The target is a RidA family protein from Pseudomonadota.

Target sequence: HPSPDVKVQTAKVLEKIDGFLEQAGIDKTRLVSAQVWLADIARDFAGMNEVWDAWVPAGHAPARATVEAKLAAPHLLVEIAVVAAQR

Starting nanobody, numbered sequentially along its chain: QVQLVETGGGLVQPGGSLRLSCTASGFTFKKYDMNWVRQAPGKGLEWLSLILAIGGVPSYADSVKGRFTISRDNAKNTLYLQMNSLQPDDTAVYFCARSNPLDDDPYSLDKAHWGQGTQVTVSS

Structure prediction before any mutation:
Amino acid sequence: HPSPDVKVQTAKVLEKIDGFLEQAGIDKTRLVSAQVWLADIARDFAGMNEVWDAWVPAGHAPARATVEAKLAAPHLLVEIAVVAAQR
Amino acid sequence: QVQLVETGGGLVQPGGSLRLSCTASGFTFKKYDMNWVRQAPGKGLEWLSLILAIGGVPSYADSVKGRFTISRDNAKNTLYLQMNSLQPDDTAVYFCARSNPLDDDPYSLDKAHWGQGTQVTVSS
Repeated sequence: HPSPDVKVQTAKVLEKIDGFLEQAGIDKTRLVSAQVWLADIARDFAGMNEVWDAWVPAGHAPARATVEAKLAAPHLLVEIAVVAAQR
Repeated sequence: QVQLVETGGGLVQPGGSLRLSCTASGFTFKKYDMNWVRQAPGKGLEWLSLILAIGGVPSYADSVKGRFTISRDNAKNTLYLQMNSLQPDDTAVYFCARSNPLDDDPYSLDKAHWGQGTQVTVSS
């Protein structure tokens, strides 16, 4: 396996978020806010943003905060939590 | 039925280039992460590259980074691998593979769907 890659991890987290929203009967246009935690913000901010920006629907970007934090395991580079409005 | 068909293999001289194609059918191509993997004679499988469904984000093994480029055309249900600066040790059967969407590990090929492969031979 290749070394951990923030772009890959970001994409997989966003895929899971899409799945949770679908189960709730909504989609990512209902997102209100997002919190992003990065293990190493200096290294990984640009890569995370590349994937995030490709994913976010035009005209419906949630309010987002991105900070550095020590994550639950050493291989984890990113965690994302979102809040969405119900239909 | 899921089908993956690789084409574009052949004989090429060292330093040359080839573009491999993988035509997909039987599933919604744009929703799946896709991979290239190779098997050199007498060796095990070597993962080469992944392209994610979200954002088309590529990832590469160190052995091919800078020489190989993965891409996808979702309108044509086709995955590509552009291979440049080929050397004899790139000789292998090249497979495309669809990742199992239920697996949380993006690099796992457990229960992946595989094509039949295309032969690439790099020789003088």

All structures and binding outcomes here are computed predictions, not measurements.

## Design 1

Binder L50 grazes target V8, and binder L52 rests against target V8 and A11. True or false: L50F+L52Y boosts predicted affinity.

False; it falls, and no reliable pose emerges. Two rings added together may crowd this patch.

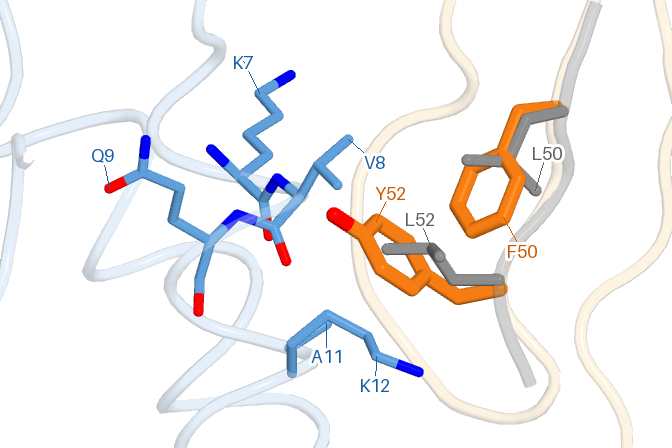
L50F+L52Y overlaid on the earlier pose, with old side chains gray, new ones orange, and target residues, including V8 and A11, blue. The close-ups each come from a single predicted structure, whose polar contacts are dashed; a bond that most other predictions lack is treated as absent in the text.

## Design 2

Binder L52 covers target V8 and A11, while binder D105 brushes target H1. In your opinion, does L52N+D105H push predicted affinity up or down?

Far down, with no dependable pose. Polar asparagine probably suits the nonpolar patch poorly, though D105H may contribute.

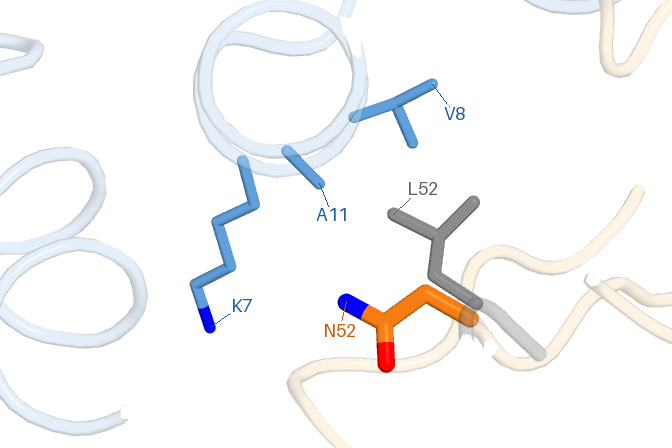
L52N overlaid on the earlier pose beside target V8 and A11.

## Design 3

Binder D33 forms a salt bridge with target K12 near the like-charged E15, and binder Y107 contacts target H1, P2 and V8. Up, down or flat: predicted binding after D33L+Y107W?

Down, and the pose is uncertain. Leucine cannot keep the bridge, which may outweigh any relief from repulsion.

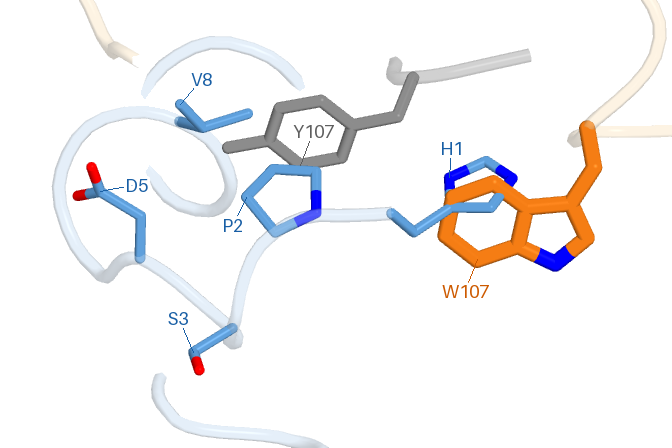
Y107W overlaid on the earlier pose near target H1, P2 and V8.

## Design 4

Binder L52 lies on target V8 and A11, and binder G55 skims target A54. Is L52A+G55W predicted to hold the target more firmly than the baseline does?

No, less firmly, without a settled pose. Alanine may cover too little, or tryptophan may need too much room.

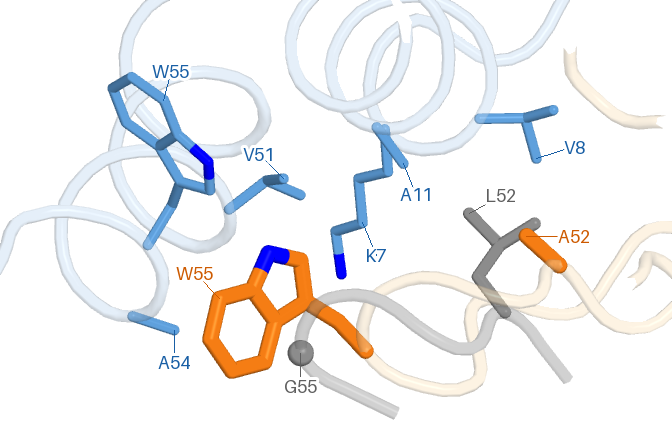
L52A+G55W with target V8, A11, A54 and W55.

## Design 5

Again, binder L52 meets target V8 and A11, while binder G55 hardly reaches target A54. True or false: L52F+G55L raises predicted affinity.

True, and this becomes the baseline. Binder F52 spans target V8, A11, K12 and E15, and binder L55 meets target E50 and A54. Target K12 loses its bridge to binder D33 but gains a backbone hydrogen bond with binder D103. Broader packing probably helps, though neither edit can be credited alone.

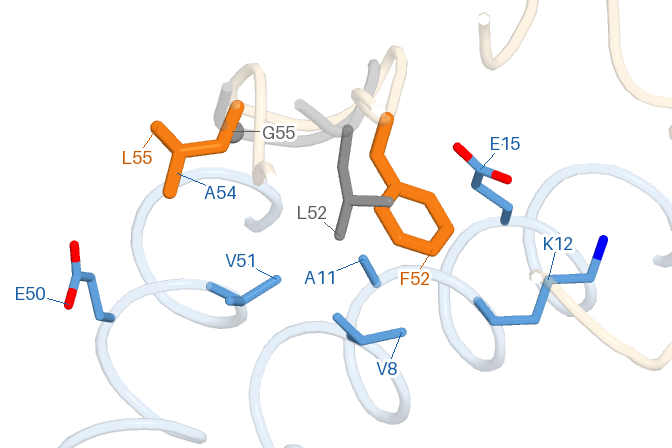
L52F+G55L with target V8, K12, E50 and A54.

## Design 6

Binder D104 forms a salt bridge with target K16, and binder Y107 leans on target P2. Which way would you expect D104K+Y107V to move affinity?

Sharply down in the prediction, with no reliable pose. Lysine likely repels target K16, while valine offers less surface than tyrosine.

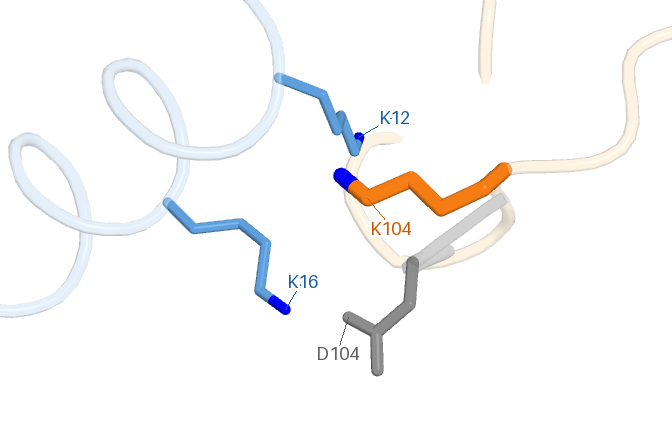
D104K overlaid on the earlier pose near target K12 and K16.

## Design 7

Binder V57 touches target K7 and V8, and binder P106 touches target K12. Does predicted binding rise, fall or hold after V57M+P106Y?

It falls. Methionine contacts target K7 and V51, while tyrosine contacts target K12 and V13, with a backbone hydrogen bond to K12. The larger side chains may unsettle their neighbors: binder W47, I54 and D103 lose contacts with target P2, L14 and K12, respectively.

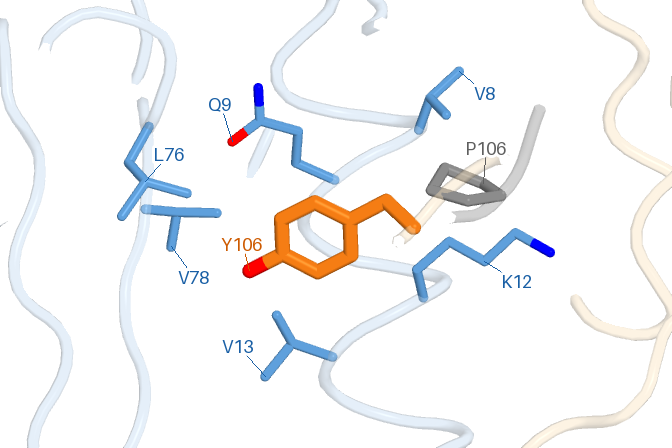
P106Y with target V8, K12 and V13.

## Design 8

Binder V57 sits against target K7 and V8, and binder S59 grazes target P2 and V8. Do you think V57Y+S59Y gives a firmer predicted grip than the baseline?

No, a far weaker one. Binder Y57 hydrogen-bonds to target K7 and E50, and binder Y59 to target D5, while binder L55 leaves target E50. These contacts, mostly gains, do not explain the drop.

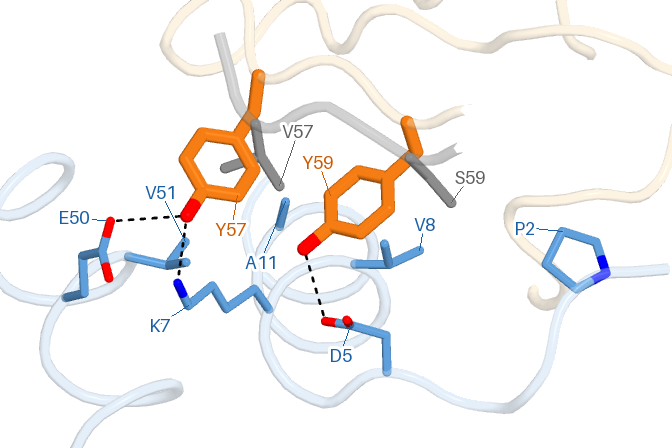
V57Y+S59Y with target D5, K7 and E50.

## Design 9

Binder P106 rests on target K12, and binder Y107 on target P2. True or false: P106W+Y107V improves computed affinity.

False; it declines. Tryptophan only brushes target K12, valine finds no lasting contact, and binder W47 loses target P2. The proline and tyrosine may help seat CDR3, the third binding loop.

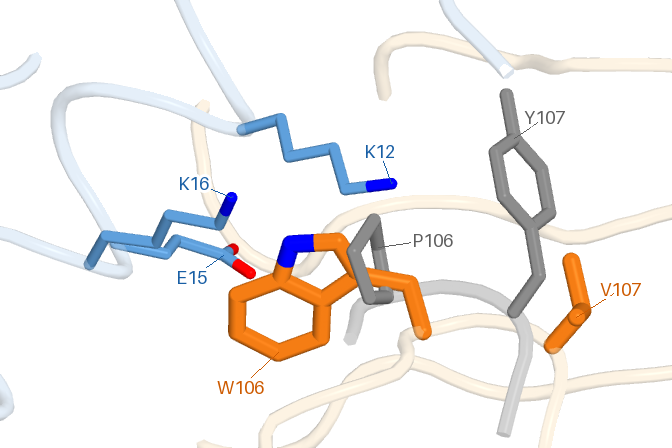
P106W+Y107V near target K12, E15 and K16, with the old binder overlaid on the new pose.

## Design 10

Binder F52 covers target V8, A11, K12 and E15, while binder S59 skims target P2 and V8. Would you say F52W+S59K sends predicted affinity up or down?

Far down, with no convincing pose. Tryptophan may exceed the room against this helix, although the lysine could also be responsible.

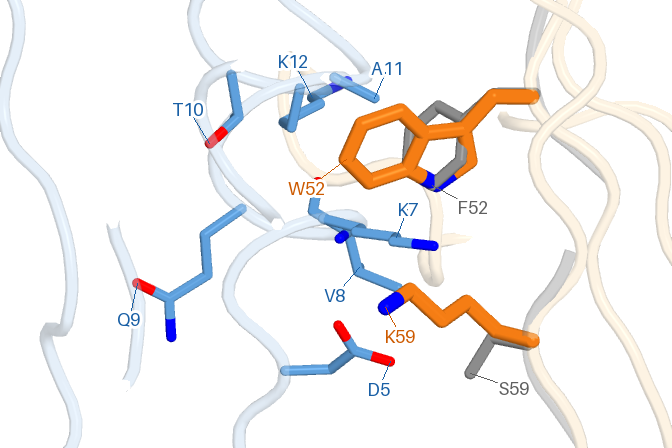
F52W+S59K overlaid on the earlier pose near target D5, V8 and A11.

## Design 11

Binder F52 contacts target V8, A11, K12 and E15, and binder I54 contacts target A11, L14, E15 and W55. Up, down or flat: modeled binding after F52L+I54V?

Up, so the baseline is now the start plus I54V+G55L. Leucine meets target V8 and K12, and valine meets target A11 and E15. Binder D33 regains its bridge to target K12, and binder L55 reaches target W55. Smaller side chains may let these neighbors settle better.

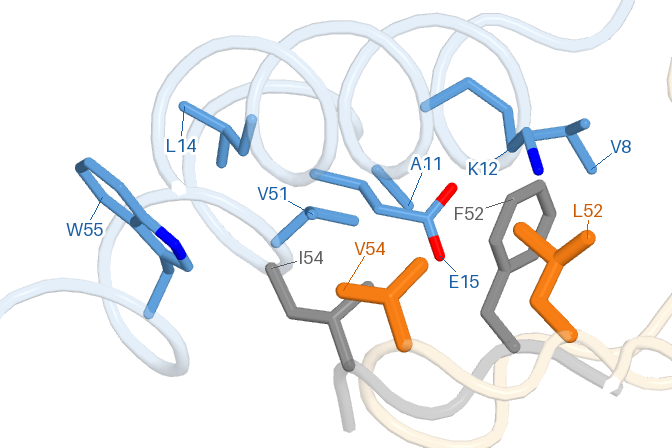
F52L+I54V with target V8, A11, K12 and E15.

## Design 12

Binder P58 brushes target D5 and V8, while binder P106 presses on target V8 and K12. Does P58W+P106D tighten predicted binding over the baseline?

No, it loosens it greatly, leaving no trustworthy pose. Removing both prolines may relax loop shapes, and aspartate probably suits target V8 poorly.

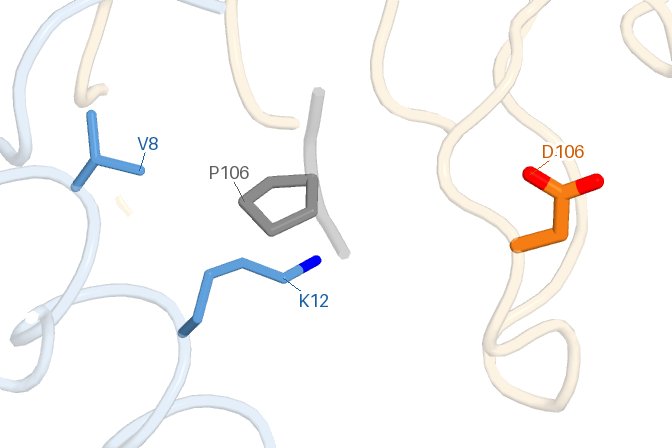
P106D overlaid on the earlier pose beside target V8 and K12.

## Design 13

Binder D33 pairs with target K12 near E15, and binder Y107 covers target H1, P2 and V8. True or false: D33E+Y107M lifts predicted affinity.

False; it plunges, and the pose is unresolved. The longer acid may misplace its charge, and methionine lacks tyrosine's flat packing face.

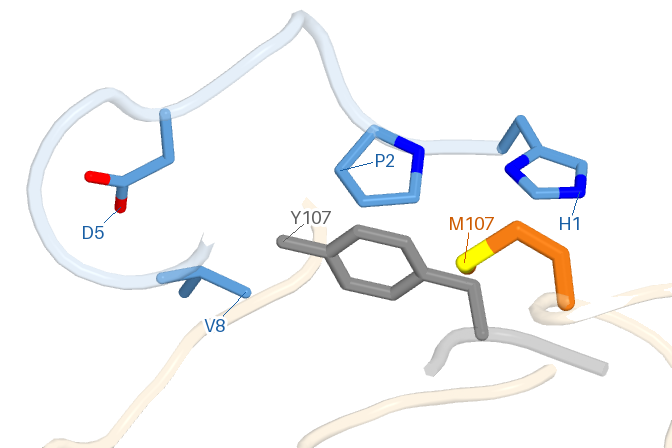
Y107M overlaid on the earlier pose near target H1, P2 and V8.

## Design 14

Binder D33 bridges to target K12, while binder D104 now only grazes target K16. In your view, does D33I+D104Q raise or lower predicted affinity?

It lowers it. Isoleucine contacts target A11 and K12, with a backbone hydrogen bond to E15, while glutamine makes only glancing contacts. The pose shifts, and binder V54 leaves target A11 and E15, suggesting that the bridge helps align the binder.

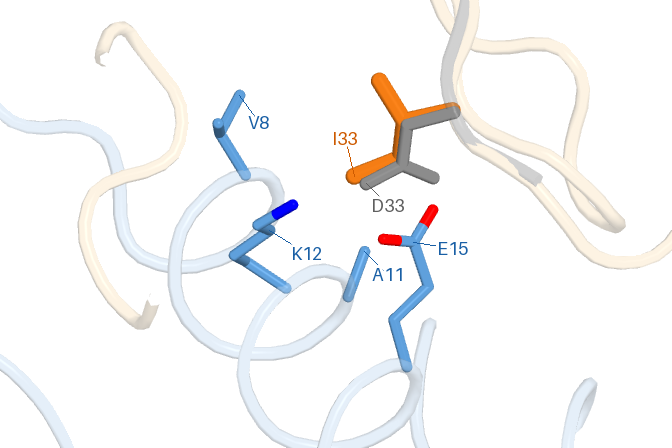
D33I near target A11, K12 and E15, with the old binder overlaid on the new pose.

## Design 15

Binder V57 touches target K7, V8 and A11, and binder D105 hydrogen-bonds to target H1. Higher, lower or level: predicted binding after V57I+D105G?

Much lower. Isoleucine keeps only target K7, glycine has no stable partner, and binder L52 and P106 both lose target K12. Dropping the hydrogen bond while adding flexibility may loosen CDR3.

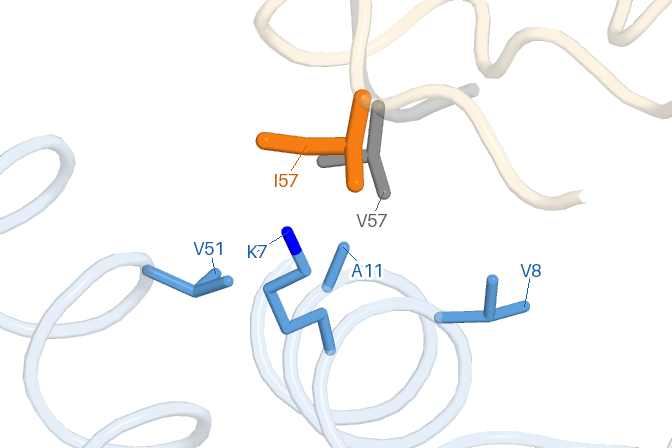
V57I with target K7, V8 and A11.

## Design 16

Binder P58 and S59 lightly touch target D5 and V8, with the serine also skimming target P2. Is P58W+S59K expected to bind more firmly than the baseline?

No, far less firmly. Lysine gains a salt bridge to target D5, but tryptophan finds no lasting partner and binder P106 loses target V8. The bridge apparently cannot offset a poorer fit.

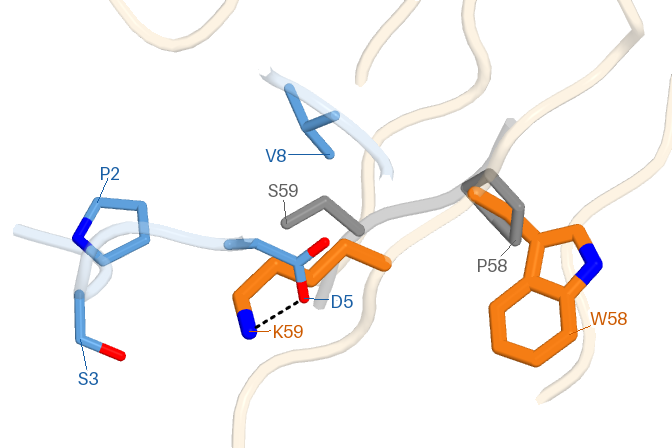
P58W+S59K with target P2, D5 and V8.

## Design 17

Binder V54 lies against target A11 and E15, and binder D105 hydrogen-bonds to target H1. True or false: V54R+D105Q increases modeled affinity.

False; it drops steeply. Arginine contacts target E15 and bridges to target E22, while glutamine loses target H1. Binder V57 and Y107 both leave target V8. The lost packing and hydrogen bond may outweigh the new charge pair.

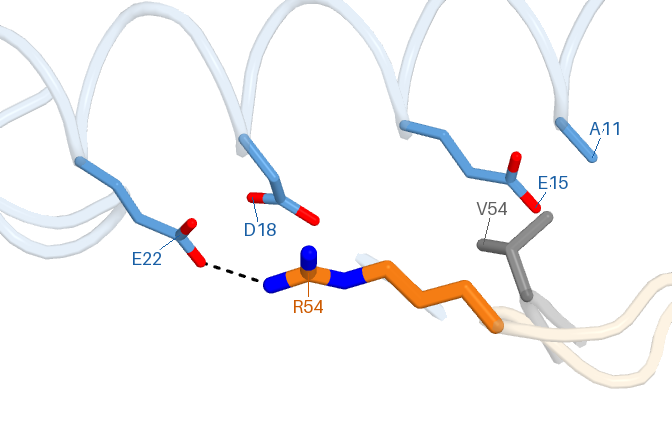
V54R with target A11, E15 and E22.

## Design 18

Binder V54 meets target A11 and E15, and binder V57 meets target K7, V8 and A11. Which direction would you pick for predicted affinity after V54I+V57I?

Up, making this the baseline. Binder I54 adds target L14, while binder I57 keeps target K7 and V8. Extra nonpolar reach plausibly helps. With V57I tolerated here, D105G looks the likelier cause of the drop in design 15.

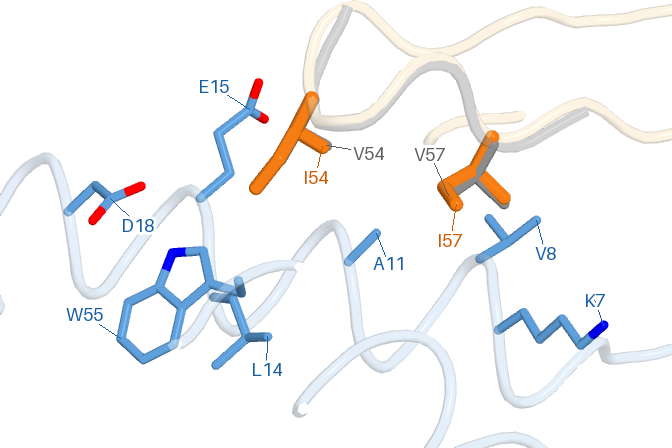
V54I+V57I with target K7, V8, L14 and E15.

## Design 19

Binder A53 grazes target E15, and binder S108 has no consistent target contact. Up, down or flat: predicted binding after A53T+S108D?

Down. Threonine hydrogen-bonds to target E15, and aspartate finds no target partner. Binder P106 loses target V8 and binder Y107 loses target H1, so the edits may disturb CDR3.

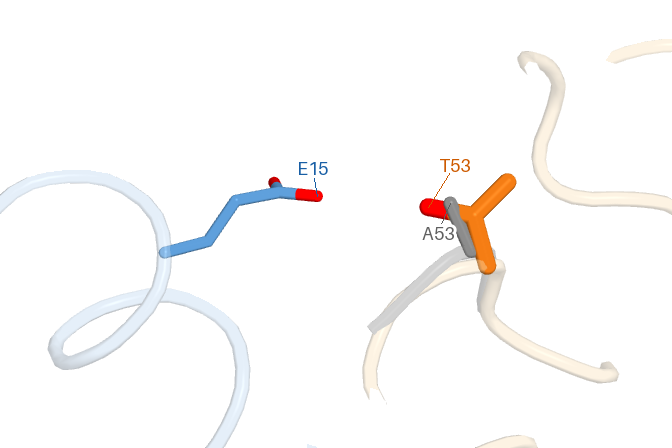
A53T beside target E15.

## What the target wants

The best is design 18, which differs from the start by G55L+V57I and is predicted to bind far better.

Final sequence: QVQLVETGGGLVQPGGSLRLSCTASGFTFKKYDMNWVRQAPGKGLEWLSLILAILGIPSYADSVKGRFTISRDNAKNTLYLQMNSLQPDDTAVYFCARSNPLDDDPYSLDKAHWGQGTQVTVSS

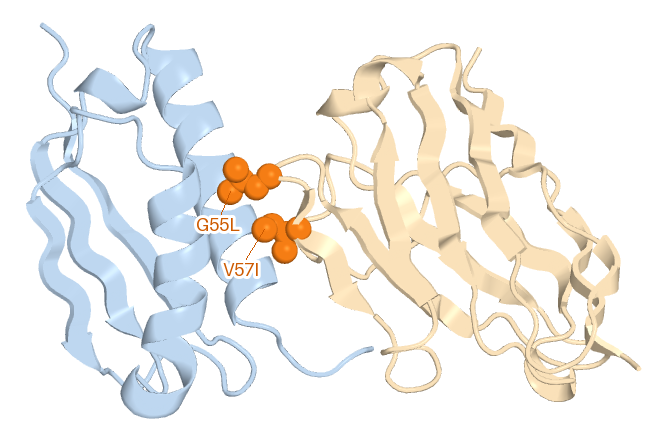
The final complex, with the target pale blue, the binder pale orange and the G55L+V57I side chains as orange spheres.

The predictions favor medium-sized nonpolar side chains in CDR2, the second binding loop, against the target's helices. Binder L52 covers target V8 and K12; binder I54 covers target A11, L14 and E15; binder L55 covers target A54 and W55; and binder I57 covers target K7 and V8. Phenylalanine is also tolerated at binder position 52.

Around this core, they favor short acids, with binder D33 pairing with target K12 and binder D105 with target H1. Rings complete the interface: binder P106 on target V8 and K12, binder Y107 on target H1, P2 and V8, and binder W47 on target P2.

They disfavor designs that replace those acids, P106 or Y107, make position 52 or 54 polar, or add bulk at binder positions 58 and 59, although paired edits leave individual blame uncertain. In these models, a new hydrogen bond or salt bridge seldom makes up for lost packing.